# Design review of an antibody Fv against a UspA domain-containing protein

Target, a UspA domain-containing protein from Betaproteobacteria: MKILVAVDGSKFSLHAVKYAAKLVAGLQSGPHSITLICVHDDTGLNHAKSFVGKAAVADYLREVCEKELKPARKLLEAAGIRHDMVERTGHVAKEILDCAGKGKFDLVVLGSKGRGAIADLLIGSVAQRVLAAARQPVLLVK

Starting Fv, with VH and VL each numbered sequentially: VH: EVKLLESGPGLVAPSESLSITCTISGFSLTTYDVSWIRQPPGKGLEWLGVIEKNGKTYFNSLFKSRLSITRDNSKSQVFLEMDSLQTDDTAMYYCAKVNSLVRFSYWGQGTSVTVSS VL: EIVMTQSPKFMSTSIGDRVNITCKATQNVQLILTWYQQKPGQSPQALIFLISNRDTGVPARFTGSGSGTDFTLTINNVKSEDLADYFCLQFLEYPWTFGSGTKLEIK

Here is the predicted structure of the unmutated complex.
């Protein structure tokens, strides 16, 4: 079973990784794997791109992803779960959906909310867009 | 995982030389610049210099005549050397990975150097 | 060389207050200014880059403003974990220069 889990450095995304790990641990023997995907929207940095260049902004966002993926990677390593990592820049939901389709994942796992979550919103905008457009089953973890 | 670790002599006599090694992991010295910064006890940060990924070096003009920055890419090490130390060179010495936006995105923990007879 | 003058040198404040820390450059540094936070016993960490962009994980109560030669770091609703030294850095041109620093203490 190939599982895609979205990670953005939030406690919600880490909880999603924990649940995906628990799910894999409960499956019978066979090739199971988790792919962690980290996506950052760079539209809020368009002004910065014009000053320091696209390459500089891309490099900064890659460092952000490294930092955000680290807790999830450590969790999966400690659990002995086969995994890899994908870093993308672009529209968050769109990149998750593209990766899920092209990678032929069996399940997409998301936190109910993401980075910068405010108040008791039920479901964040990324989760809503992925639910609406994914062809795979989507598991939303609170 | 990106890490930087400074290793130095701890204590140096006045007029002698300082040599500090920054050992890095998780990135290549041919891809990223590395900079040196120091902090005297209870005081602010002082930029010392940088070695760029292409090997070119730049120094703070206040220290230019006394500083050398070199590296060994195969060992993932950057070296800071400073001559003619005085007591006011007593400081915590840091190496840092350079990023184009935040400038110093990852810092080592620092190594303390005391200049005293 | 561009000199960065930072004020105040020292500030004692209460939880919940608003704090302003200023940094003035002797020459226009455009947008090329970063603020760092250094908590006791720790290495500095980036806080705000390009004057007003928060680094990842930095709380929204930290804001940066200014332009050209005059810059302000504002801490709204100060919390106990904000006890730290704060530094600005210009890196428009060599040598890169830090502000002299501001020590923030919480009563």
């Amino acid at each position: 079973m190939k599982i895609l889990v979205a990670v953005d450095g939030s406690k919600f995304s880490l909880h999603a990784v924990k649940y995906a790990a628990k799910l894999v641990a409960g499956l019978q023997s066979g090739p199971h794997s988790i792919t962690l995907i980290c996506v950052h929207d760079d539209t809020g940095l368009n002004h910065a791109k014009s000053f320091v260049g696209k390459a500089a902004v891309a490099d900064y966002l890659r460092e952000v992803c490294e930092k955000e993926l680290k807790p999830a990677r450590k969790l999966l390593e400690a659990a002995g779960i086969r995994h890899d990592m994908v870093e993308r820049t672009g529209h968050v939901a769109k990149e998750i959906l593209d990766c899920a389709g092209k990678g032929k994942f069996d399940l997409v796992v998301l936190g109910s909310k993401g980075r910068g979550a405010i108040a008791d919103l039920l479901i964040g905008s990324v989760a809503q867009r992925v639910l609406a457009a994914a062809r795979q089953p989507v598991l939303l973890v609170k | 995982e990106v890490k930087l670790l400074e290793s130095g002599p701890g204590l140096v006599a006045p007029s002698e030389s300082l040599s500090i090694t920054c050992t890095i992991s998780g990135f290549s010295l041919t891809t990223y610049d590395v900079s040196w910064i120091r902090q005297p006890p209870g005081k602010g940060l002082e930029w010392l210099g940088v070695i760029e990924k292409n090997g070119k070096t730049y120094f703070n003009s206040l220290f230019k005549s006394r500083l050398s920055i070199t590296r060994d890419n195969s060992k993932s090490q950057v070296f800071l050397e400073m001559d003619s130390l005085q007591t006011d060179d007593t400081a915590m010495y840091y190496c840092a990975k350079v990023n184009s936006l935040v400038r110093f995105s990852y810092w080592g923990q620092g190594t303390s150097v005391t200049v005293s007879s | 060389e561009i000199v960065m003058t930072q004020s105040p040198k020292f500030m004692s404040t209460s939880i919940g207050d608003r704090v302003n820390i200023t940094c003035k450059a002797t020459q226009n540094v455009q947008l090329i200014l970063t603020w760092y936070q250094q908590k006791p016993g720790q290495s500095p960490q980036a806080l705000i880059f390009l004057i007003s962009n928060r680094d990842t994980g930095v709380p929204a109560r930290f804001t940066g403003s200014g332009s050209g030669t005059d810059f302000t770091l504002t801490i709204n609703n100060v919390k106990s974990e904000d006890l730290a030294d704060y530094f600005c850095l210009q890196f428009l041109e060599y040598p890169w220069t830090f502000g002299s620093g501001t020590k923030l203490e919480i009563k």

All structures and outcomes here are predictions, and none rests on a measurement.

1. VH Y32F with VL L31P/I32V was predicted to bind worse than the starting design and was dropped. In CDR-H1, phenylalanine still lay against target Asp59 but, lacking tyrosine's hydroxyl, lost the hydrogen bonds to target Asp59 and Arg62. Both new CDR-L1 residues touched target Phe51, but contact with target His47 disappeared. Either loss could have mattered.

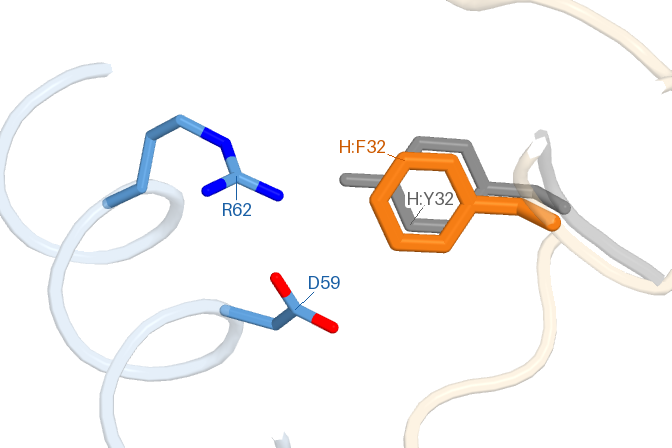
VH Y32F beside target Asp59 and Arg62, with the old side chain gray, the new one orange and target residues blue. In every panel, a dashed line is a polar contact in that particular model; the text counts only contacts that most of the models share.

2. With VL I32Y/T56I the modelled interface improved, and this became the working design. VL Tyr32 reached target Phe51, where isoleucine had made no steady contact. In CDR-L2, VL Ile56 gave up a hydrogen bond to target Glu68 but added packing against target His40 and Tyr60, keeping its backbone bond to the latter. Covering more aromatic surface probably helped.

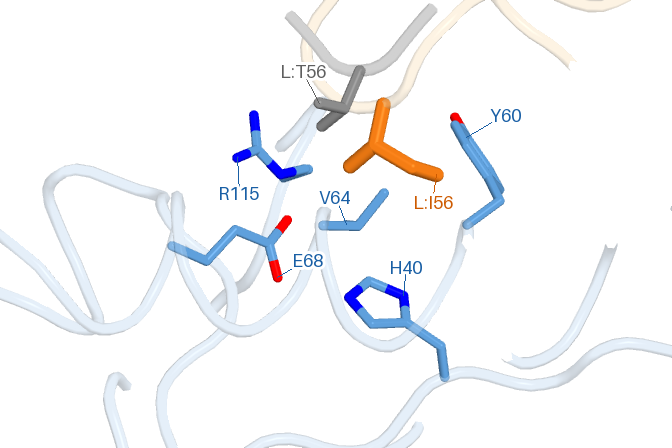
VL T56I with target His40, Tyr60, Val64, Glu68 and Arg115.

3. VH K97L/Y106M, in CDR-H3, made the Fv far less likely to bind, by the model, and was discarded. VH Lys97 had formed a salt bridge with target Glu63, while VH Tyr106 had rested on target Glu63 and Lys67 and hydrogen-bonded to Glu66. The variant could not be placed reliably, perhaps because two nonpolar replacements suited this charged helix poorly.

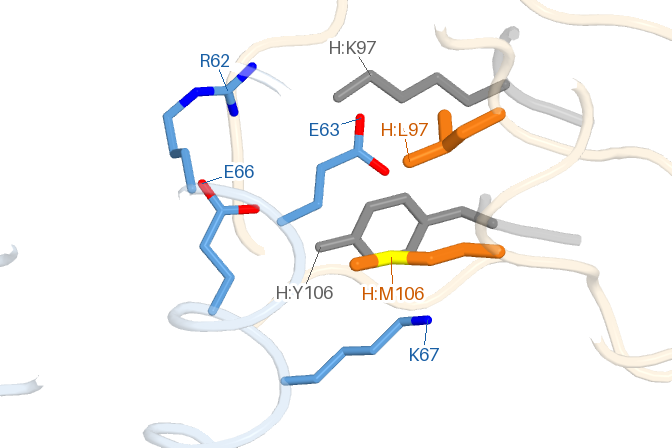
VH K97L/Y106M with target Arg62, Glu63, Glu66 and Lys67.

4. VH R103P/Y106F with VL F49L was predicted to be beneficial and was carried forward. VH Phe106 stayed against target Glu63 and Lys67 without the bond to Glu66, suggesting that the hydroxyl was dispensable. In the framework, VL Leu49 kept contact with target Tyr60 but not Leu45. Neither residue at VH 103 steadily touched the target, so any contribution from proline may have come through loop shape.

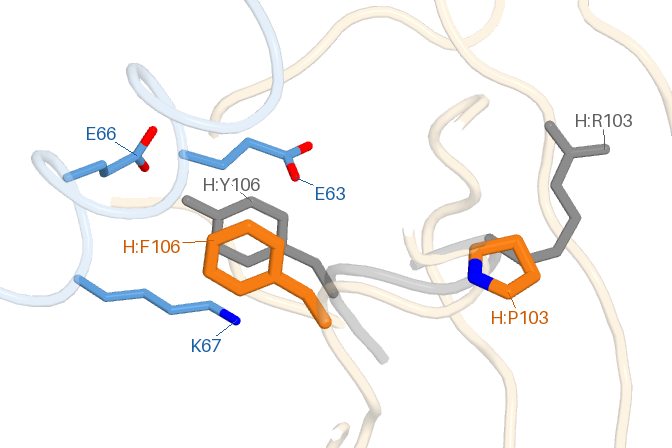
VH R103P/Y106F with target Glu63, Glu66 and Lys67.

5. The modelled interface deteriorated sharply with VH L101P/S105D and VL L49V, and the working design stood. No dependable binding geometry emerged. Previously, VH Leu101 had touched target Val57 and Tyr60, VL Leu49 had shared that tyrosine, and VH Ser105 had hydrogen-bonded to target Glu63. Aspartate may have repelled the glutamate, while the shorter replacements for leucine may have loosened the hydrophobic packing.

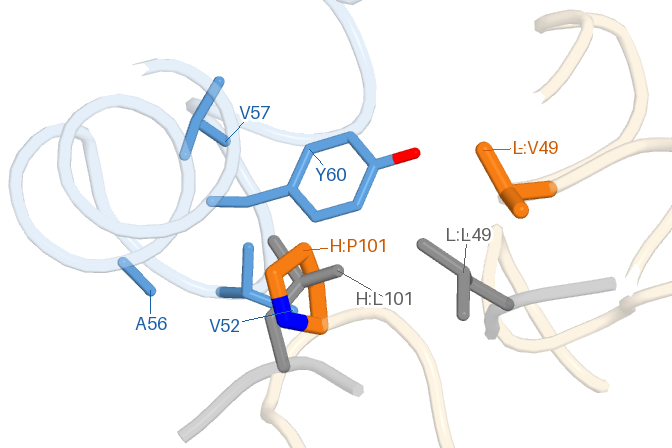
VH L101P and VL L49V with target Val52, Ala56, Val57 and Tyr60.

6. VH Y32I with VL D55Q was predicted to be deleterious and was not kept. VL Gln55 preserved aspartate's hydrogen bond to target Tyr60 and added packing there. VH Ile32, however, lost tyrosine's contacts with target Asp59 and Arg62, which seemed the likelier cost and echoed round 1.

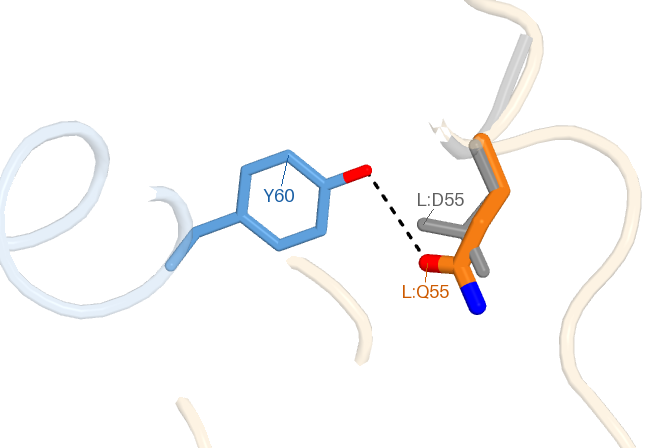
VL D55Q beside target Tyr60.

7. VH V102A/S105W with VL L31V was predicted to bind worse and was set aside. VH Ala102 no longer reached target Tyr60. VH Trp105 spread across target Tyr60, Glu63, Val64 and Lys67, but the hydrogen bonds to Glu63 and Lys67 were gone. VL Val31 kept target Phe51 and lost His47. The added bulk apparently did not repay these losses.

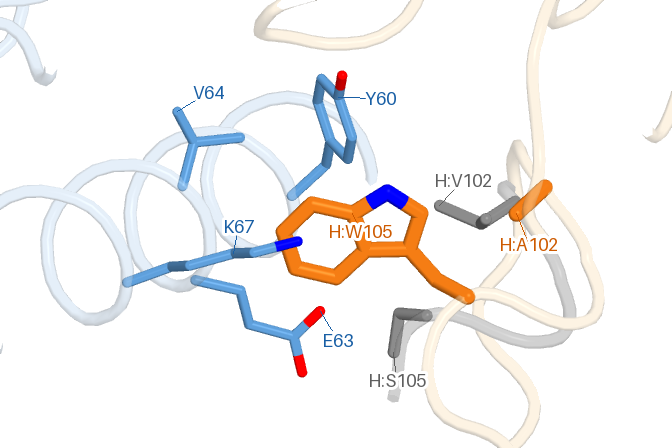
VH V102A/S105W with target Tyr60, Glu63, Val64 and Lys67.

8. After VH Y32F with VL L49G, the Fv was much less likely to bind, by the model, and both edits were dropped. The modelled complex was too uncertain for its contacts to be read. Phenylalanine lacked the hydroxyl for bonding to target Asp59 and Arg62, and glycine left no side chain to meet target Tyr60. Glycine may also have loosened the framework.

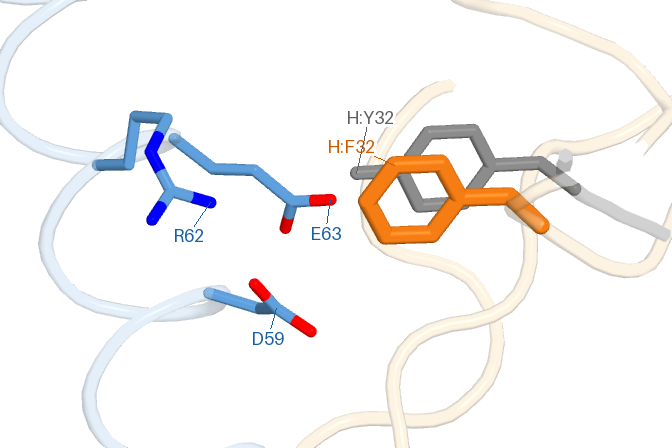
VH Y32F with target Asp59, Arg62 and Glu63.

9. VH F106Y with VL I56T/L92N was predicted to be neutral, leaving the working design unchanged. VH Tyr106 regained its bond to target Glu66. VL Thr56 lost packing against target Tyr60 but kept the backbone bond, and touched target His40, Val64 and Arg115. VL 92, in CDR-L3, made no steady contact either way. The two reversions may have been minor or may have offset each other.

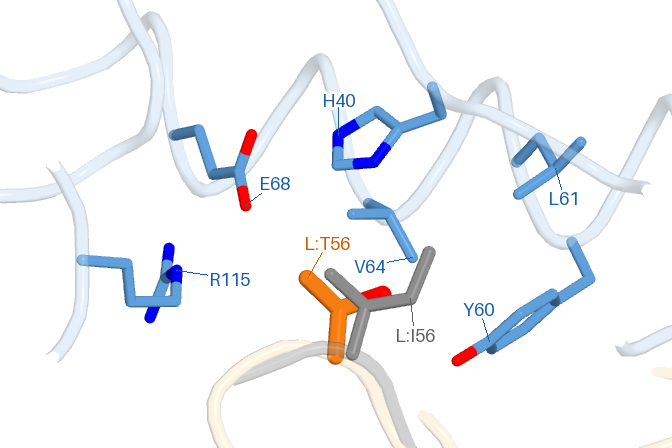
VL I56T with target His40, Tyr60, Val64 and Arg115.

10. With VL Y32W/I56S the modelled interface deteriorated, so neither edit was retained. VL Trp32 touched target Val52 instead of Phe51. VL Ser56 gained hydrogen bonds to target Glu68 and Arg115 but stopped packing against His40 and Tyr60. Such polar bonds compete with water and may have been a poor exchange for contact with the rings.

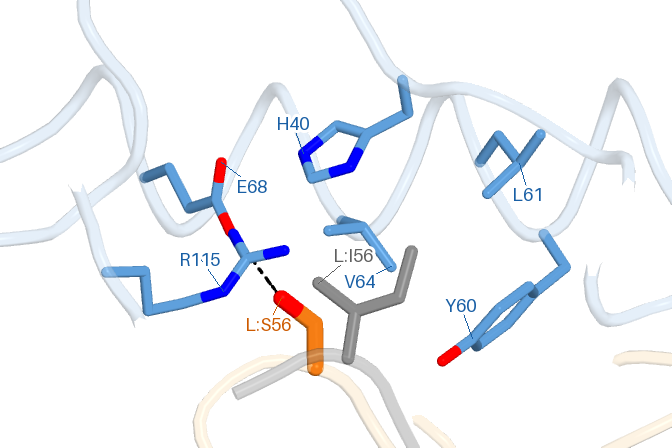
VL I56S with target His40, Tyr60, Val64, Glu68 and Arg115.

11. VH N99Y/F106L was predicted to be strongly deleterious and was discarded. VH Asn99 had hydrogen-bonded to target Glu63, and VH Phe106 had lain along target Glu63 and Lys67. The variant found no convincing position on the target. Tyrosine may have crowded the helix, or leucine may have been a poor substitute for a flat ring.

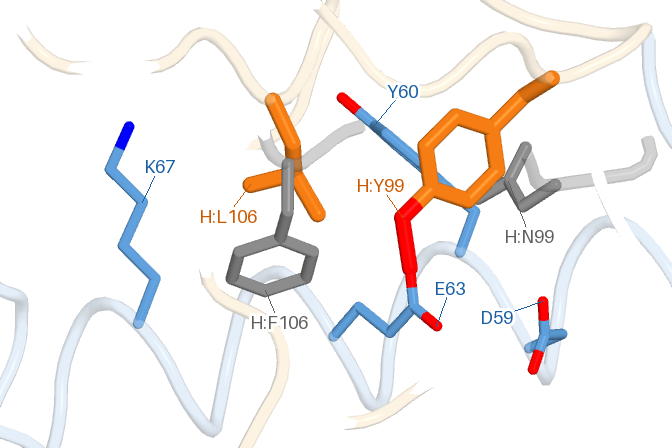
VH N99Y/F106L with target Asp59, Tyr60, Glu63 and Lys67.

12. VH S100P with VL N53I was predicted to bind better and entered the working design. In CDR-H3, VH Pro100 settled against target Ala56, which serine had only grazed. In CDR-L2, VL Ile53 met target Leu45 as asparagine had, but with a nonpolar side chain. VH Asn99 and VL Tyr32 gained hydrogen bonds to the target backbone at Ala56 and Phe51 respectively, the latter in place of packing. Proline may have steadied a favorable loop shape.

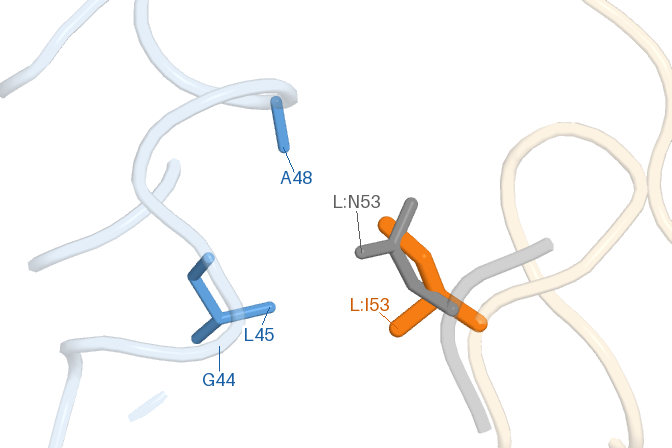
VL N53I with target Gly44, Leu45 and Ala48.

13. VL L50M/I53V, both in CDR-L2, gave a design predicted to bind far worse, and it was dropped. VL Met50 kept target Ala48 and also reached Phe51, while VL Val53 only brushed target Leu45. Both backbone hydrogen bonds gained in round 12 vanished, suggesting that these chemically mild edits disturbed the fit beyond their own sites.

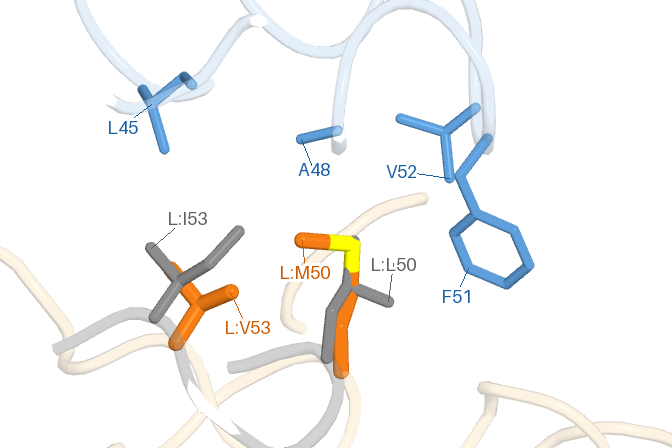
VL L50M/I53V with target Leu45, Ala48, Phe51 and Val52.

14. VH Y32H/V98I with VL L31V made the Fv more likely to bind, by the model, and was adopted. VH His32 preserved the hydrogen bond to target Asp59 that phenylalanine and isoleucine could not make. VL Val31 still touched target Phe51, VH Ile98 made no steady contact, and VH Asn99 lost its bond to target Glu63. These contacts did not explain the gain.

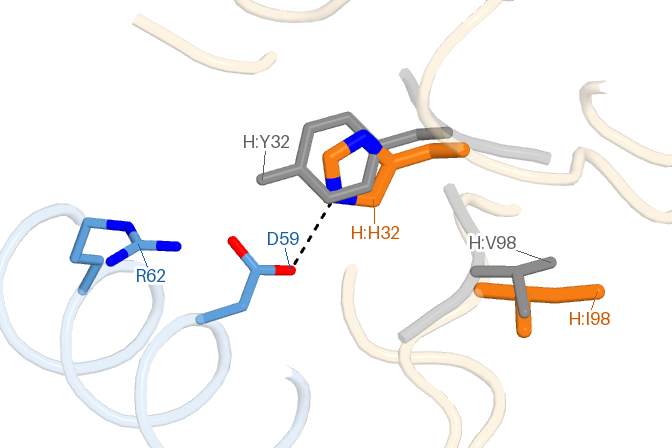
VH Y32H/V98I with target Asp59 and Arg62.

15. With VH F106M and VL L49Y the modelled interface deteriorated greatly, and the edits were not kept. VH Met106 held target Glu63 but lost Lys67. VL Tyr49 touched target Leu45 as well as Tyr60, yet VL Ile56 lost both its packing and its backbone bond to that target tyrosine. VH Val2 also lost its backbone bond to target Glu66. Either edit may have displaced its neighbors.

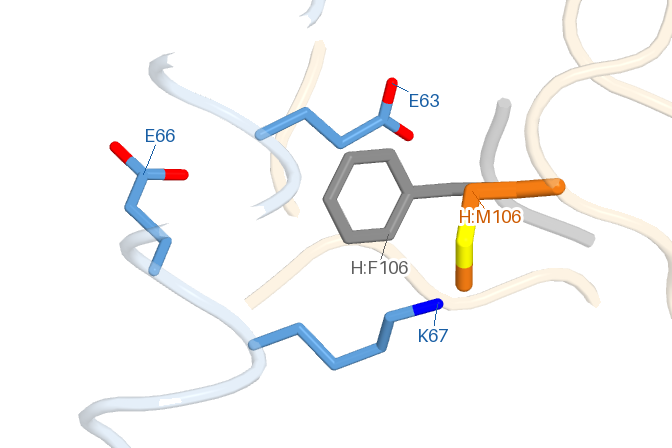
VH F106M with target Glu63, Glu66 and Lys67.

The best design came from round 14 and was predicted to bind far better than the start, with a confidently modelled interface. It carried VH Y32H/V98I/S100P/R103P/Y106F and VL L31V/I32Y/F49L/N53I/T56I.

Final sequence: VH: EVKLLESGPGLVAPSESLSITCTISGFSLTTHDVSWIRQPPGKGLEWLGVIEKNGKTYFNSLFKSRLSITRDNSKSQVFLEMDSLQTDDTAMYYCAKINPLVPFSFWGQGTSVTVSS VL: EIVMTQSPKFMSTSIGDRVNITCKATQNVQVYLTWYQQKPGQSPQALILLISIRDIGVPARFTGSGSGTDFTLTINNVKSEDLADYFCLQFLEYPWTFGSGTKLEIK

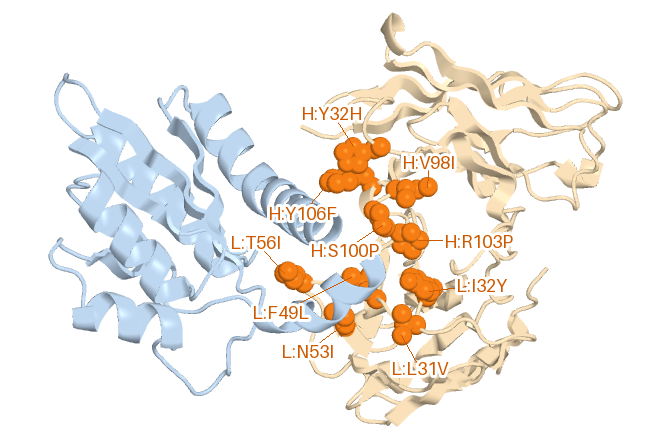
The whole final complex, with the target pale blue, the binder pale orange and side chains that differ from the start as orange spheres.

Because every round combined edits, preferences at single positions are inferences. The predictions favored surrounding target Tyr60 with medium-sized aliphatic side chains, namely VH Leu101, VH Val102, VL Leu49 and VL Ile56, alongside a hydrogen bond from VL Asp55. Nonpolar contact continued with VH Pro100 on target Ala56, VL Leu50 on target Ala48 and VL Val31 on target Phe51, whose backbone bonded to VL Tyr32.

Along the target's charged helix, the predictions favored a hydrogen-bonding ring at VH 32 for target Asp59, VH Lys97 and Ser105 for target Glu63, and a compact polar residue at VH 99. Either phenylalanine or tyrosine suited VH 106, against target Glu63 and Lys67.

The predictions disfavored designs that removed the ring at VH 106, made VH 32 nonpolar, placed an acid beside target Glu63, or markedly shrank the side chains around target Tyr60. Designs that replaced VL Leu49, or the VL Leu50 and Ile53 pair, were predicted to bind far worse.